The target is PorC, a subunit of pyruvate synthase from Eubacteriales; the sequence used may represent one domain of it. The binding site spans helices, a strand and an adjoining loop, and the binder is a nanobody (VHH).

Target sequence: MEKQFVFAGFGGQGILTTGLIIAHIGAMQDKEVTWIPSYGAEMRGGTANCTVKISDDLIGSPFVKKIDILIAMNQPSIDKFLPQMSDDGLILVNSSIIKKVPQKGNIKVVEIPAAEVCEKISYARGTNICIIGALAACTDLFDKECYEEGIRHYFAKKPQFHENNLAAFWAGYEYVAKG

Starting nanobody: EVQLVESGGGLVQPGGSLRLSCAASGFTFSKHPMYWVRQAPGKGLEWVATISKKGTKTYYVDSVKGRFTISRDNAKKSLYLQMNSLRAEDTAVYYCARFLHFRPDEPVEHVGYMYRGQGTLVTVSS

Structure prediction before any mutation:
């Protein structure tokens, strides 16, 4: 099985890092993985994105054809990428920022107010990890323990953030799982 | 210090053939799927072909199927692209590429880049 992700938002929102953490988790689960940042990327004032593919098998093209899962951090990203989504895809939105998501086909929309969730745990910097927690709760890609292990491993050289990062992950996870 | 060095490009007539080579160093070549990508003048990168670690599986973009053959020699740390029945639209700089590799028992140092060489120019012109 192959899953095609796009992580998109403004520059400075941790979009590239969020996608890279997901790619890292996939690789730790012995999957074939590719990660490509925006080609000709806009760093500020425009849309930044990255593309991740995770597969049980060899990945042919590293470029996305149809998006299975869109992680969106601003409205322009939804407008840009919604036409490229598969008919039964998933949109995960940061509802702290995005207030309107158009309906299209059988696409599932999951909302997470990541800024508010992270502020409640006194870790405003953790919004991208919170979004990863939300992703873990609304997909069956990996067991939730795989995400915890991957986050710890990704940030192994910054152990001072481990407690807060895991708190952000679980806060995002629980928000979606209870909803 | 991952290094990839492409060679074998040149000028060829439509219908002709070329064989591209890529010499790899600075990583364990046999542990990575390998890719050919190309960039036509004024255009973005296009994926061309993929080969598995052991060379047993291959994939091609539709426009080159039946004309191009990707292969590898793990003992020589080399990647190849045999290009037959060349067309004007095949004109591009060709790069061999390696993508993302994580190991669970190693720190994340540098991830998520396409590693490629300087490229080799293929010009198909009558």
């Amino acid at each position: 099985m192959e899953k095609q992700f796009v992580f998109a938002g403004f520059g400075g929102q941790g979009i590239l890092t969020t996608g890279l953490i997901i790619a890292h988790i996939g690789a730790m689960q012995d999957k074939e993985v590719t990660w490509i940042p925006s080609y000709g990327a806009e760093m500020r004032g425009g849309t930044a994105n990255c593309t991740v593919k995770i597969s049980d098998d060899l990945i042919g093209s590293p470029f996305v054809k149809k998006i299975d899962i869109l992680i969106a951090m601003n409205q322009p990203s939804i407008d840009k990428f919604l036409p490229q989504m598969s008919d039964d895809g998933l949109i995960l939105v940061n509802s702290s920022i995005i207030k309107k998501v158009p309906q299209k086909g059988n696409i599932k929309v999951v909302e997470i107010p990541a800024a508010e969730v992270c502020e409640k745990i006194s870790y405003a910097r953790g919004t991208n990890i919170c979004i990863i927690g939300a992703l873990a709760a609304c997909t069956d890609l990996f067991d939730k323990e795989c995400y915890e292990e991957g986050i710890r491993h990704y940030f192994a050289k910054k152990p001072q953030f481990h407690e807060n990062n895991l708190a952000a992950f679980w806060a995002g996870y629980e928000y979606v799982a209870k909803g | 210090e991952v290094q990839l060095v492409e060679s074998g490009g040149g000028l060829v007539q439509p219908g002709g053939s070329l064989r591209l080579s890529c010499a790899a160093s600075g990583f364990t070549f046999s542990k990575h799927p390998m890719y050919w990508v190309r960039q036509a003048p004024g255009k973005g990168l296009e994926w061309v072909a993929t080969i598995s670690k052991k060379g047993t599986k291959t994939y091609y973009v539709d426009s080159v199927k039946g004309r191009f053959t990707i292969s590898r020699d793990n003992a020589k740390k080399s990647l190849y692209l045999q290009m037959n029945s060349l067309r004007a639209e095949d004109t591009a700089v060709y790069y061999c590429a390696r993508f993302l590799h994580f190991r669970p028992d190693e720190p994340v140092e540098h991830v998520g880049y396409m590693y490629r060489g300087q490229g080799t120019l293929v010009t198909v012109s009558s």

On the target, the helical part of the site includes Leu20, Ala23, His24, Ala27, Met28 and His153, the strand runs from Glu32 to Pro37, and the loop from Asp57 to Phe63. Numbering is sequential along each chain, with no antibody scheme, and residues belong to the binder unless marked as the target's. All structures, and every gain, loss or tie described here, are computed rather than measured. Each mutant is made from and compared with the reference, the best design so far.

## Mutant 1

Gly112Ile adds a branched side chain at a CDR3 position with no stable target contact. The mutant scores level with the reference. Ile112 finds no partner either; Tyr113 gains contact with target Ile36, while Ser52 loses target Leu58.

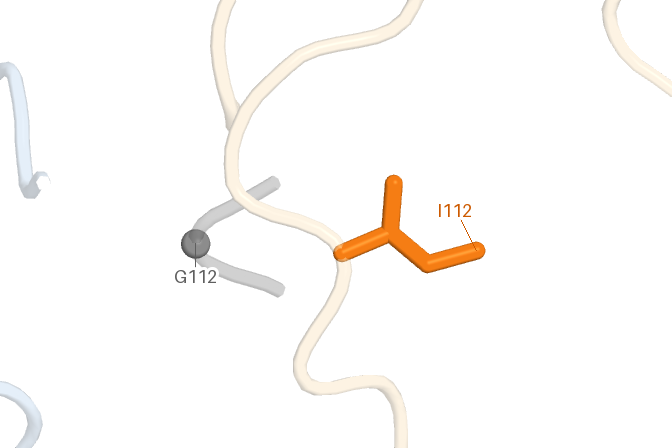
Gly112Ile, with the old binder overlaid on the new pose, the old residue gray and the new orange; target residues, blue in close-ups, are too distant to appear. Each close-up shows one of several predicted models, with close polar atoms joined by dashes; the text follows the consensus of the predictions, so the two can differ.

## Mutant 2

Tyr35Thr shortens a CDR1 residue that hydrogen-bonds to the backbone of target Ile59 and rests against target Pro62. It scores far below the reference, and no reliable complex is predicted. Threonine is probably too short to reach the target loop.

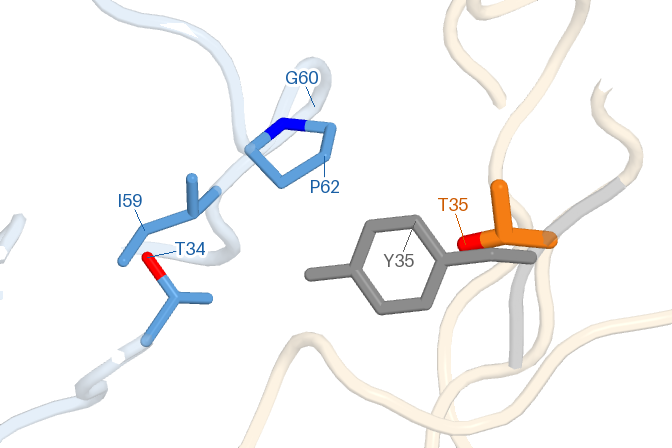
Tyr35Thr beside target Thr34, Ile59, Gly60 and Pro62.

## Mutant 3

Tyr59Trp, Phe99Tyr and Tyr113Phe exchange aromatic residues. Tyr59 in CDR2 lies on target Leu58 and Gly60; in CDR3, Phe99 contacts target Ile36 and Pro62, and Tyr113 grazes target Trp35. The combination scores far below the reference and cannot be placed reliably. A buried hydroxyl at 99 or extra bulk at 59 could be responsible, but the effects are not separated.

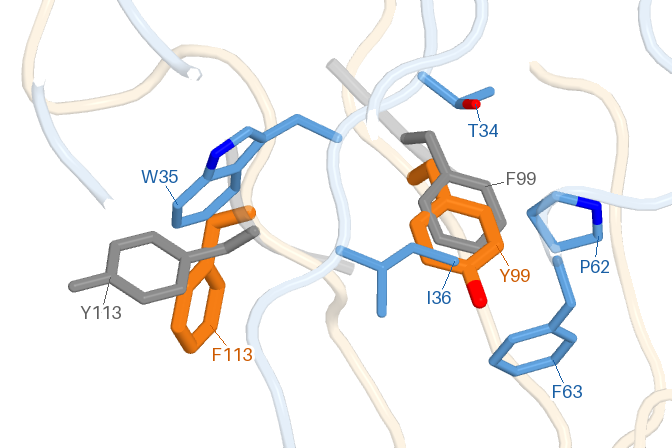
Phe99Tyr and Tyr113Phe near target Trp35, Ile36, Pro62 and Phe63.

## Mutant 4

Pro107Asp and Gly112Pro remove one CDR3 proline and add another. Pro107 brushes target Lys157, and Gly112 has no lasting contact. The result is on a par with the reference. Neither new residue engages the target steadily, so the aspartate yields no salt bridge to the lysine.

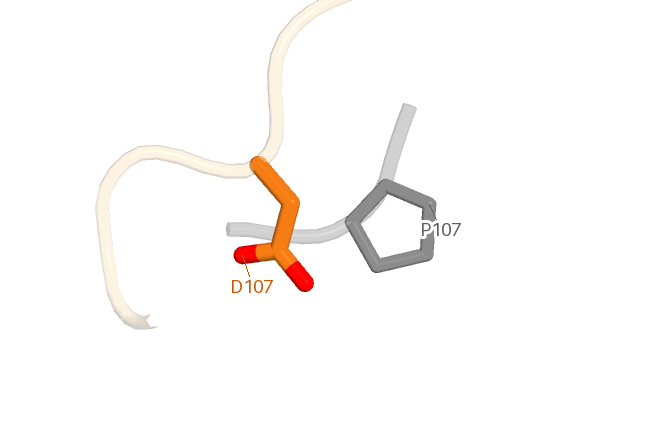
Pro107Asp, with the old binder overlaid and no target residue in range.

## Mutant 5

Tyr59Arg, Leu100Arg and Tyr113Asn introduce polar side chains. Tyr59 covers target Leu58 and Gly60, Leu100 skims the target's helix and strand, and Tyr113 just reaches target Trp35. The mutant scores about the same as the reference. Arg59 keeps the packing and, like Lys57, forms a salt bridge with target Asp57, while Asn113 meets target Trp35 and Pro37. Losses, including Thr50's packing against target Gly60, may offset these gains.

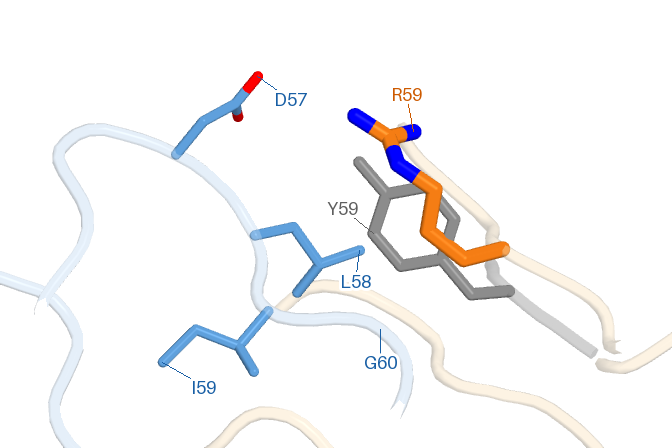
Tyr59Arg beside target Asp57, Leu58, Ile59 and Gly60.

## Mutant 6

Pro107Thr replaces the proline that lightly touches target Lys157. The mutant ties with the reference. Threonine makes the same marginal contact, suggesting that the proline ring is dispensable.

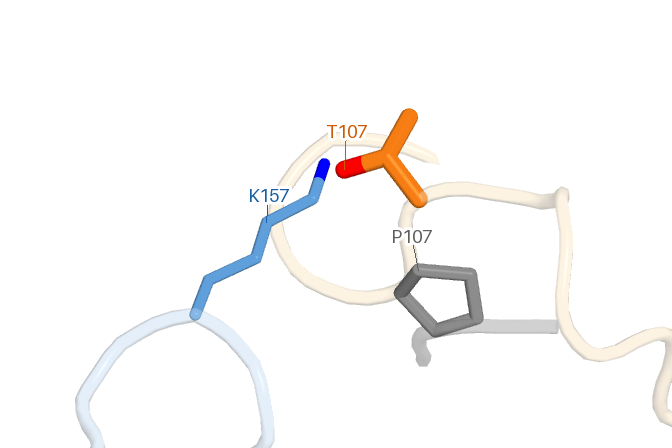
Pro107Thr near target Lys157, with the old binder overlaid.

## Mutant 7

Phe102Ile and Glu106Arg alter CDR3, where Phe102 lies against target Ala23, His24 and Ala27, and Glu106 grazes target His153. The pair scores level with the reference. Ile102 covers the same helical patch, which apparently needs no aromatic ring, and Arg106 only brushes target His24.

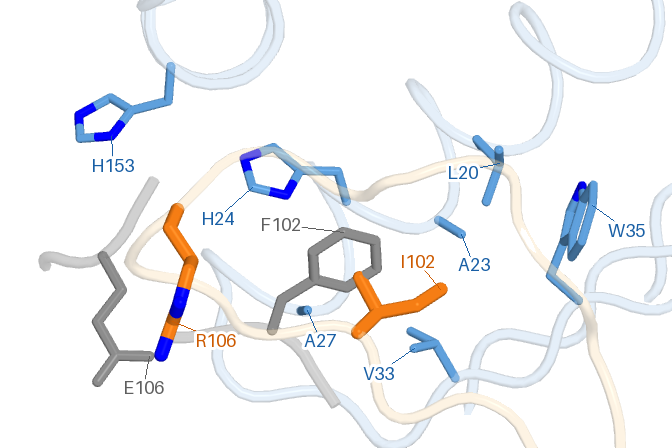
Phe102Ile and Glu106Arg with target Ala23, His24, Ala27 and His153.

## Mutant 8

Tyr59Met, Phe102Val and Arg103Lys come together. Tyr59 contacts target Leu58 and Gly60, Phe102 sits on the helical patch, and Arg103 scarcely reaches target His153. The mutant scores above the reference and replaces it.

Met59 keeps the loop contacts, and Lys103 remains peripheral. Val102 touches target Ala23, Ala27 and Val33 and makes a backbone-to-backbone hydrogen bond with the last. His101 gains target Thr34, Phe99 gains target Phe63, and Lys57 pairs with target Asp57. The smaller valine may let CDR3 approach the strand, although this mutant isolates no single substitution.

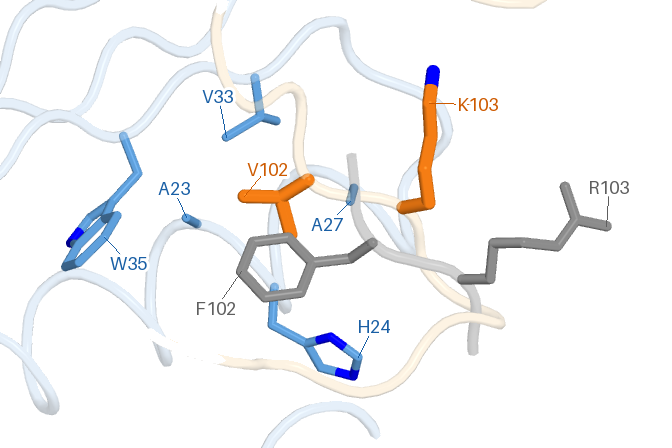
Phe102Val and Arg103Lys near target Ala23, His24, Ala27 and Val33, with the old binder overlaid.

## Mutant 9

Lys103Ile removes a charge in slight contact with target His24 and Ala27. It scores about even with the reference. Ile103 has no stable partner, and the Lys57 salt bridge disappears, suggesting that neither this bridge nor a positive charge at 103 is essential.

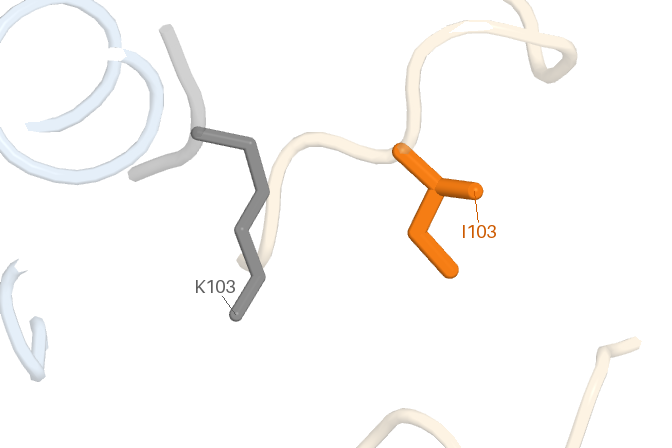
Lys103Ile, with the old binder overlaid and no target residue nearby.

## Mutant 10

Lys103Arg changes the same peripheral lysine, while His110Leu replaces a CDR3 ring lying against target Leu20 and Trp35. The outcome matches the reference. Arg103 grazes target Ala27 and Leu110 makes no steady contact, so the histidine's packing seems to add little.

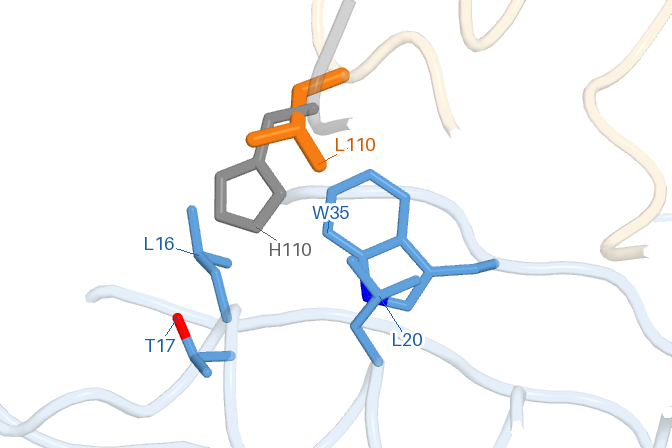
His110Leu with target Leu16, Thr17, Leu20 and Trp35.

## Mutant 11

Lys57Asn removes the CDR2 charge paired with target Asp57, and Leu100Ser shortens a side chain resting on target Trp35. Together they score below the reference. Both new residues make only glancing contacts, and Val108 and His110 lose target Leu20. Because the salt bridge was lost harmlessly in mutant 9, reduced hydrophobic packing is the likelier cause, though this is not isolated.

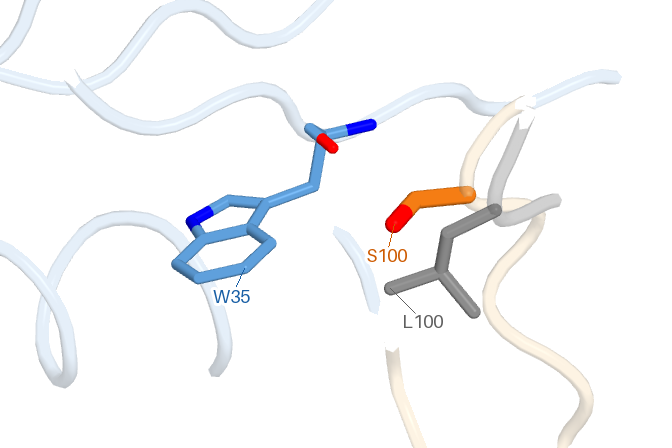
Leu100Ser beside target Trp35.

## Mutant 12

Met59Leu, His101Met and Val102Phe affect separate parts of the site. Met59 covers target Leu58 and Gly60, His101 hydrogen-bonds to target Glu32 and touches target Thr34, and Val102 links the target's helix and Val33. The mutant scores level with the reference. Leu59 preserves the loop contacts, Met101 disengages, and Phe102 trades the backbone bond for broader helix packing. That packing and a salt bridge from Glu109 to target Lys157 may compensate for the lost strand contacts.

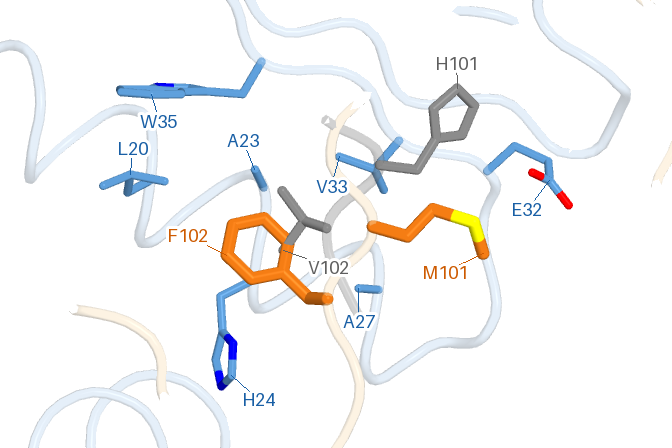
Val102Phe and His101Met with target Leu20, Ala23, His24, Ala27, Glu32 and Val33.

## Mutant 13

Tyr113Leu replaces a ring that now lies against target Ile36 and Pro37. This scores below the reference. Leu113 contacts target Trp35 instead, and His110 loses its packing. Tyrosine probably fits this end of the strand better, although asparagine was tolerated in mutant 5, where it reached target Pro37 in a different background.

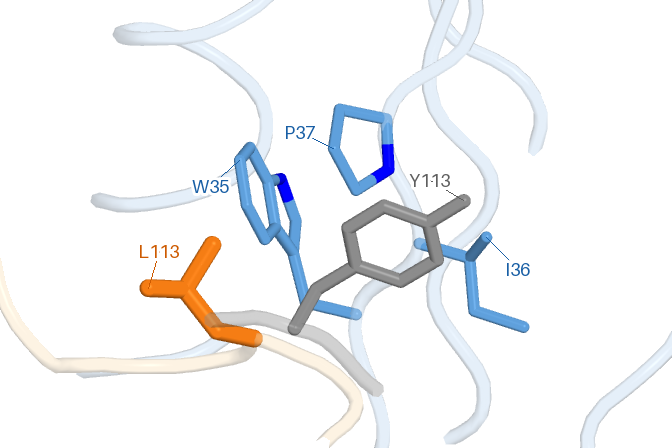
Tyr113Leu beside target Trp35, Ile36 and Pro37.

## Mutant 14

His110Gly deletes the side chain contacting target Leu20 and Trp35. The mutant scores above the reference and is carried forward. Gly110 has no stable contact, and Tyr35 loses its hydrogen bond to target Ile59, so the contacts do not explain the gain. Since leucine brought no evident benefit here, glycine's backbone freedom may help CDR3 settle.

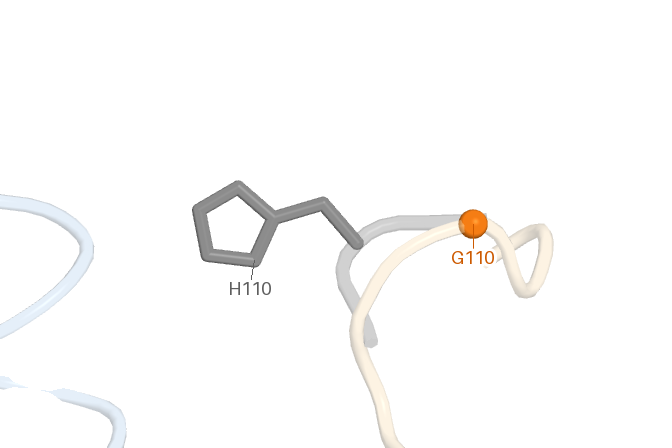
His110Gly, with the old binder overlaid and no target residue close enough to draw.

## Mutant 15

Met59Tyr restores the original residue where methionine rests on target Leu58 and Gly60. The reversion scores below the reference. Tyrosine touches the same residues, but Ser52 loses target Leu58, while Pro33 gains it and Tyr35 recovers its hydrogen bond. This single substitution supports methionine at 59, perhaps because a flexible chain fits the loop better than a ring.

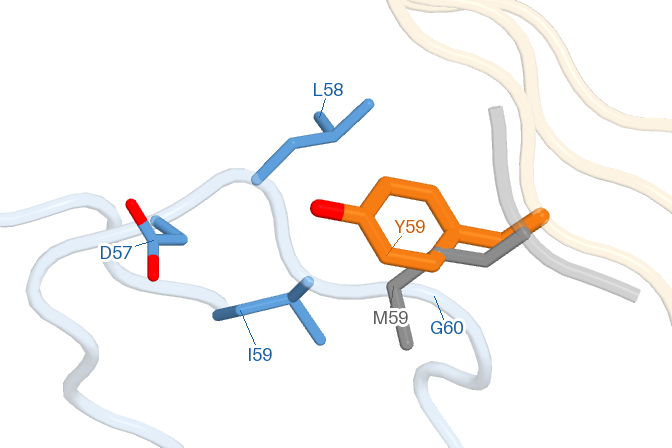
Met59Tyr beside target Asp57, Leu58, Ile59 and Gly60.

## Mutant 16

Asp105Asn and Gly112Pro change two CDR3 residues without steady target contacts. The pair scores above the reference and becomes the new one. Asn105 hydrogen-bonds to target His153, whereas Pro112 stays unengaged. The new bond is a plausible cause, since Gly112Pro appeared in neutral mutant 4, but loop stiffening by proline cannot be excluded.

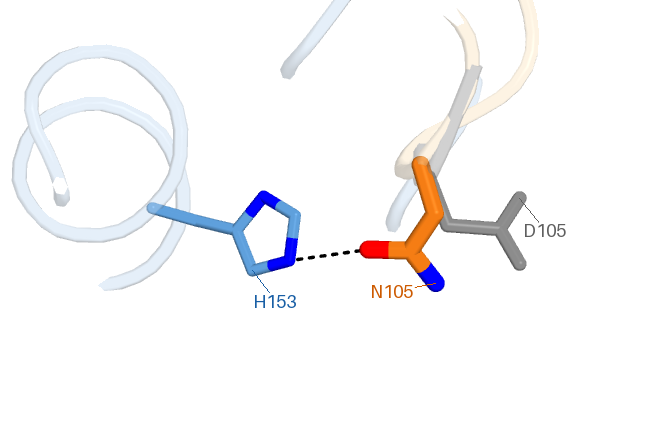
Asp105Asn beside target His153.

## Mutant 17

Val102Ile enlarges the residue that touches target Ala23 and bonds to the backbone of target Val33. Lys103Asp reverses a charge that grazes target Ala27 and Glu32. The mutant scores far below the reference. Ile102 contacts the helix but lacks the backbone bond, Asp103 has no partner, and His101 and Val108 lose packing. Isoleucine was tolerated in mutant 7, so repulsion between Asp103 and target Glu32 may contribute, possibly alongside crowding at 102.

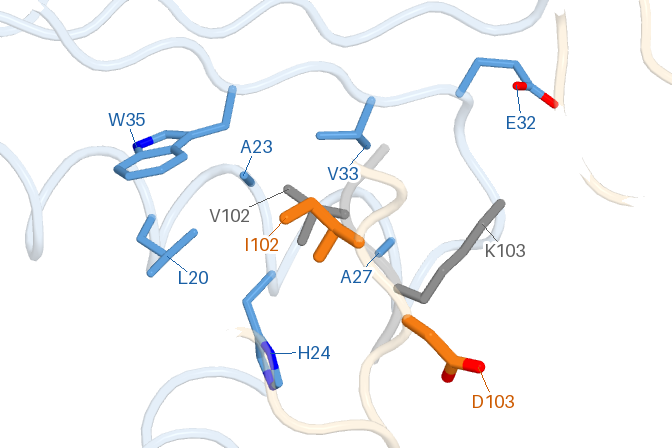
Val102Ile and Lys103Asp with target Ala23, Ala27, Glu32 and Val33.

## Overall design and target preferences

The best design is mutant 16, carrying Tyr59Met, Phe102Val, Arg103Lys, Asp105Asn, His110Gly and Gly112Pro. It scores far above the starting nanobody, and its interface is predicted with confidence.

Final sequence: EVQLVESGGGLVQPGGSLRLSCAASGFTFSKHPMYWVRQAPGKGLEWVATISKKGTKTMYVDSVKGRFTISRDNAKKSLYLQMNSLRAEDTAVYYCARFLHVKPNEPVEGVPYMYRGQGTLVTVSS

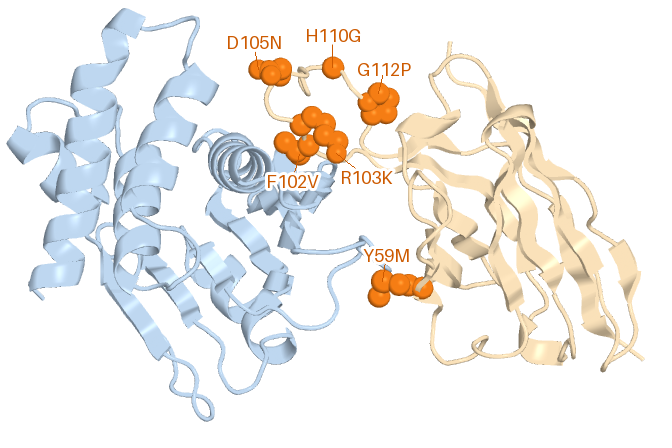
The final complex, with the target pale blue, the binder pale orange and side chains that differ from the start as orange spheres.

At the target loop, the predictions favor aromatic packing around target Pro62 from Tyr35, Phe99 and the unvaried framework residue Trp47. Trp47 and Thr50 also hydrogen-bond to the backbone of target Gly60. Position 59 is best served by a flexible, nonaromatic chain such as methionine over target Leu58, while the Lys57 salt bridge appears optional.

Along the strand and helices, they favor Leu100 on target Trp35, Tyr113 on target Ile36 and Pro37, and a hydrophobic residue at 102, where valine permits backbone pairing with target Val33. Glycine is preferred at 110, and probably a neutral hydrogen-bonding residue at 105 for target His153. They argue against shortening Tyr35 to threonine, against tyrosine at 59 and leucine at 113, and against three combinations: Asn57 with Ser100, Ile102 with Asp103, and Trp59 with Tyr99 and Phe113.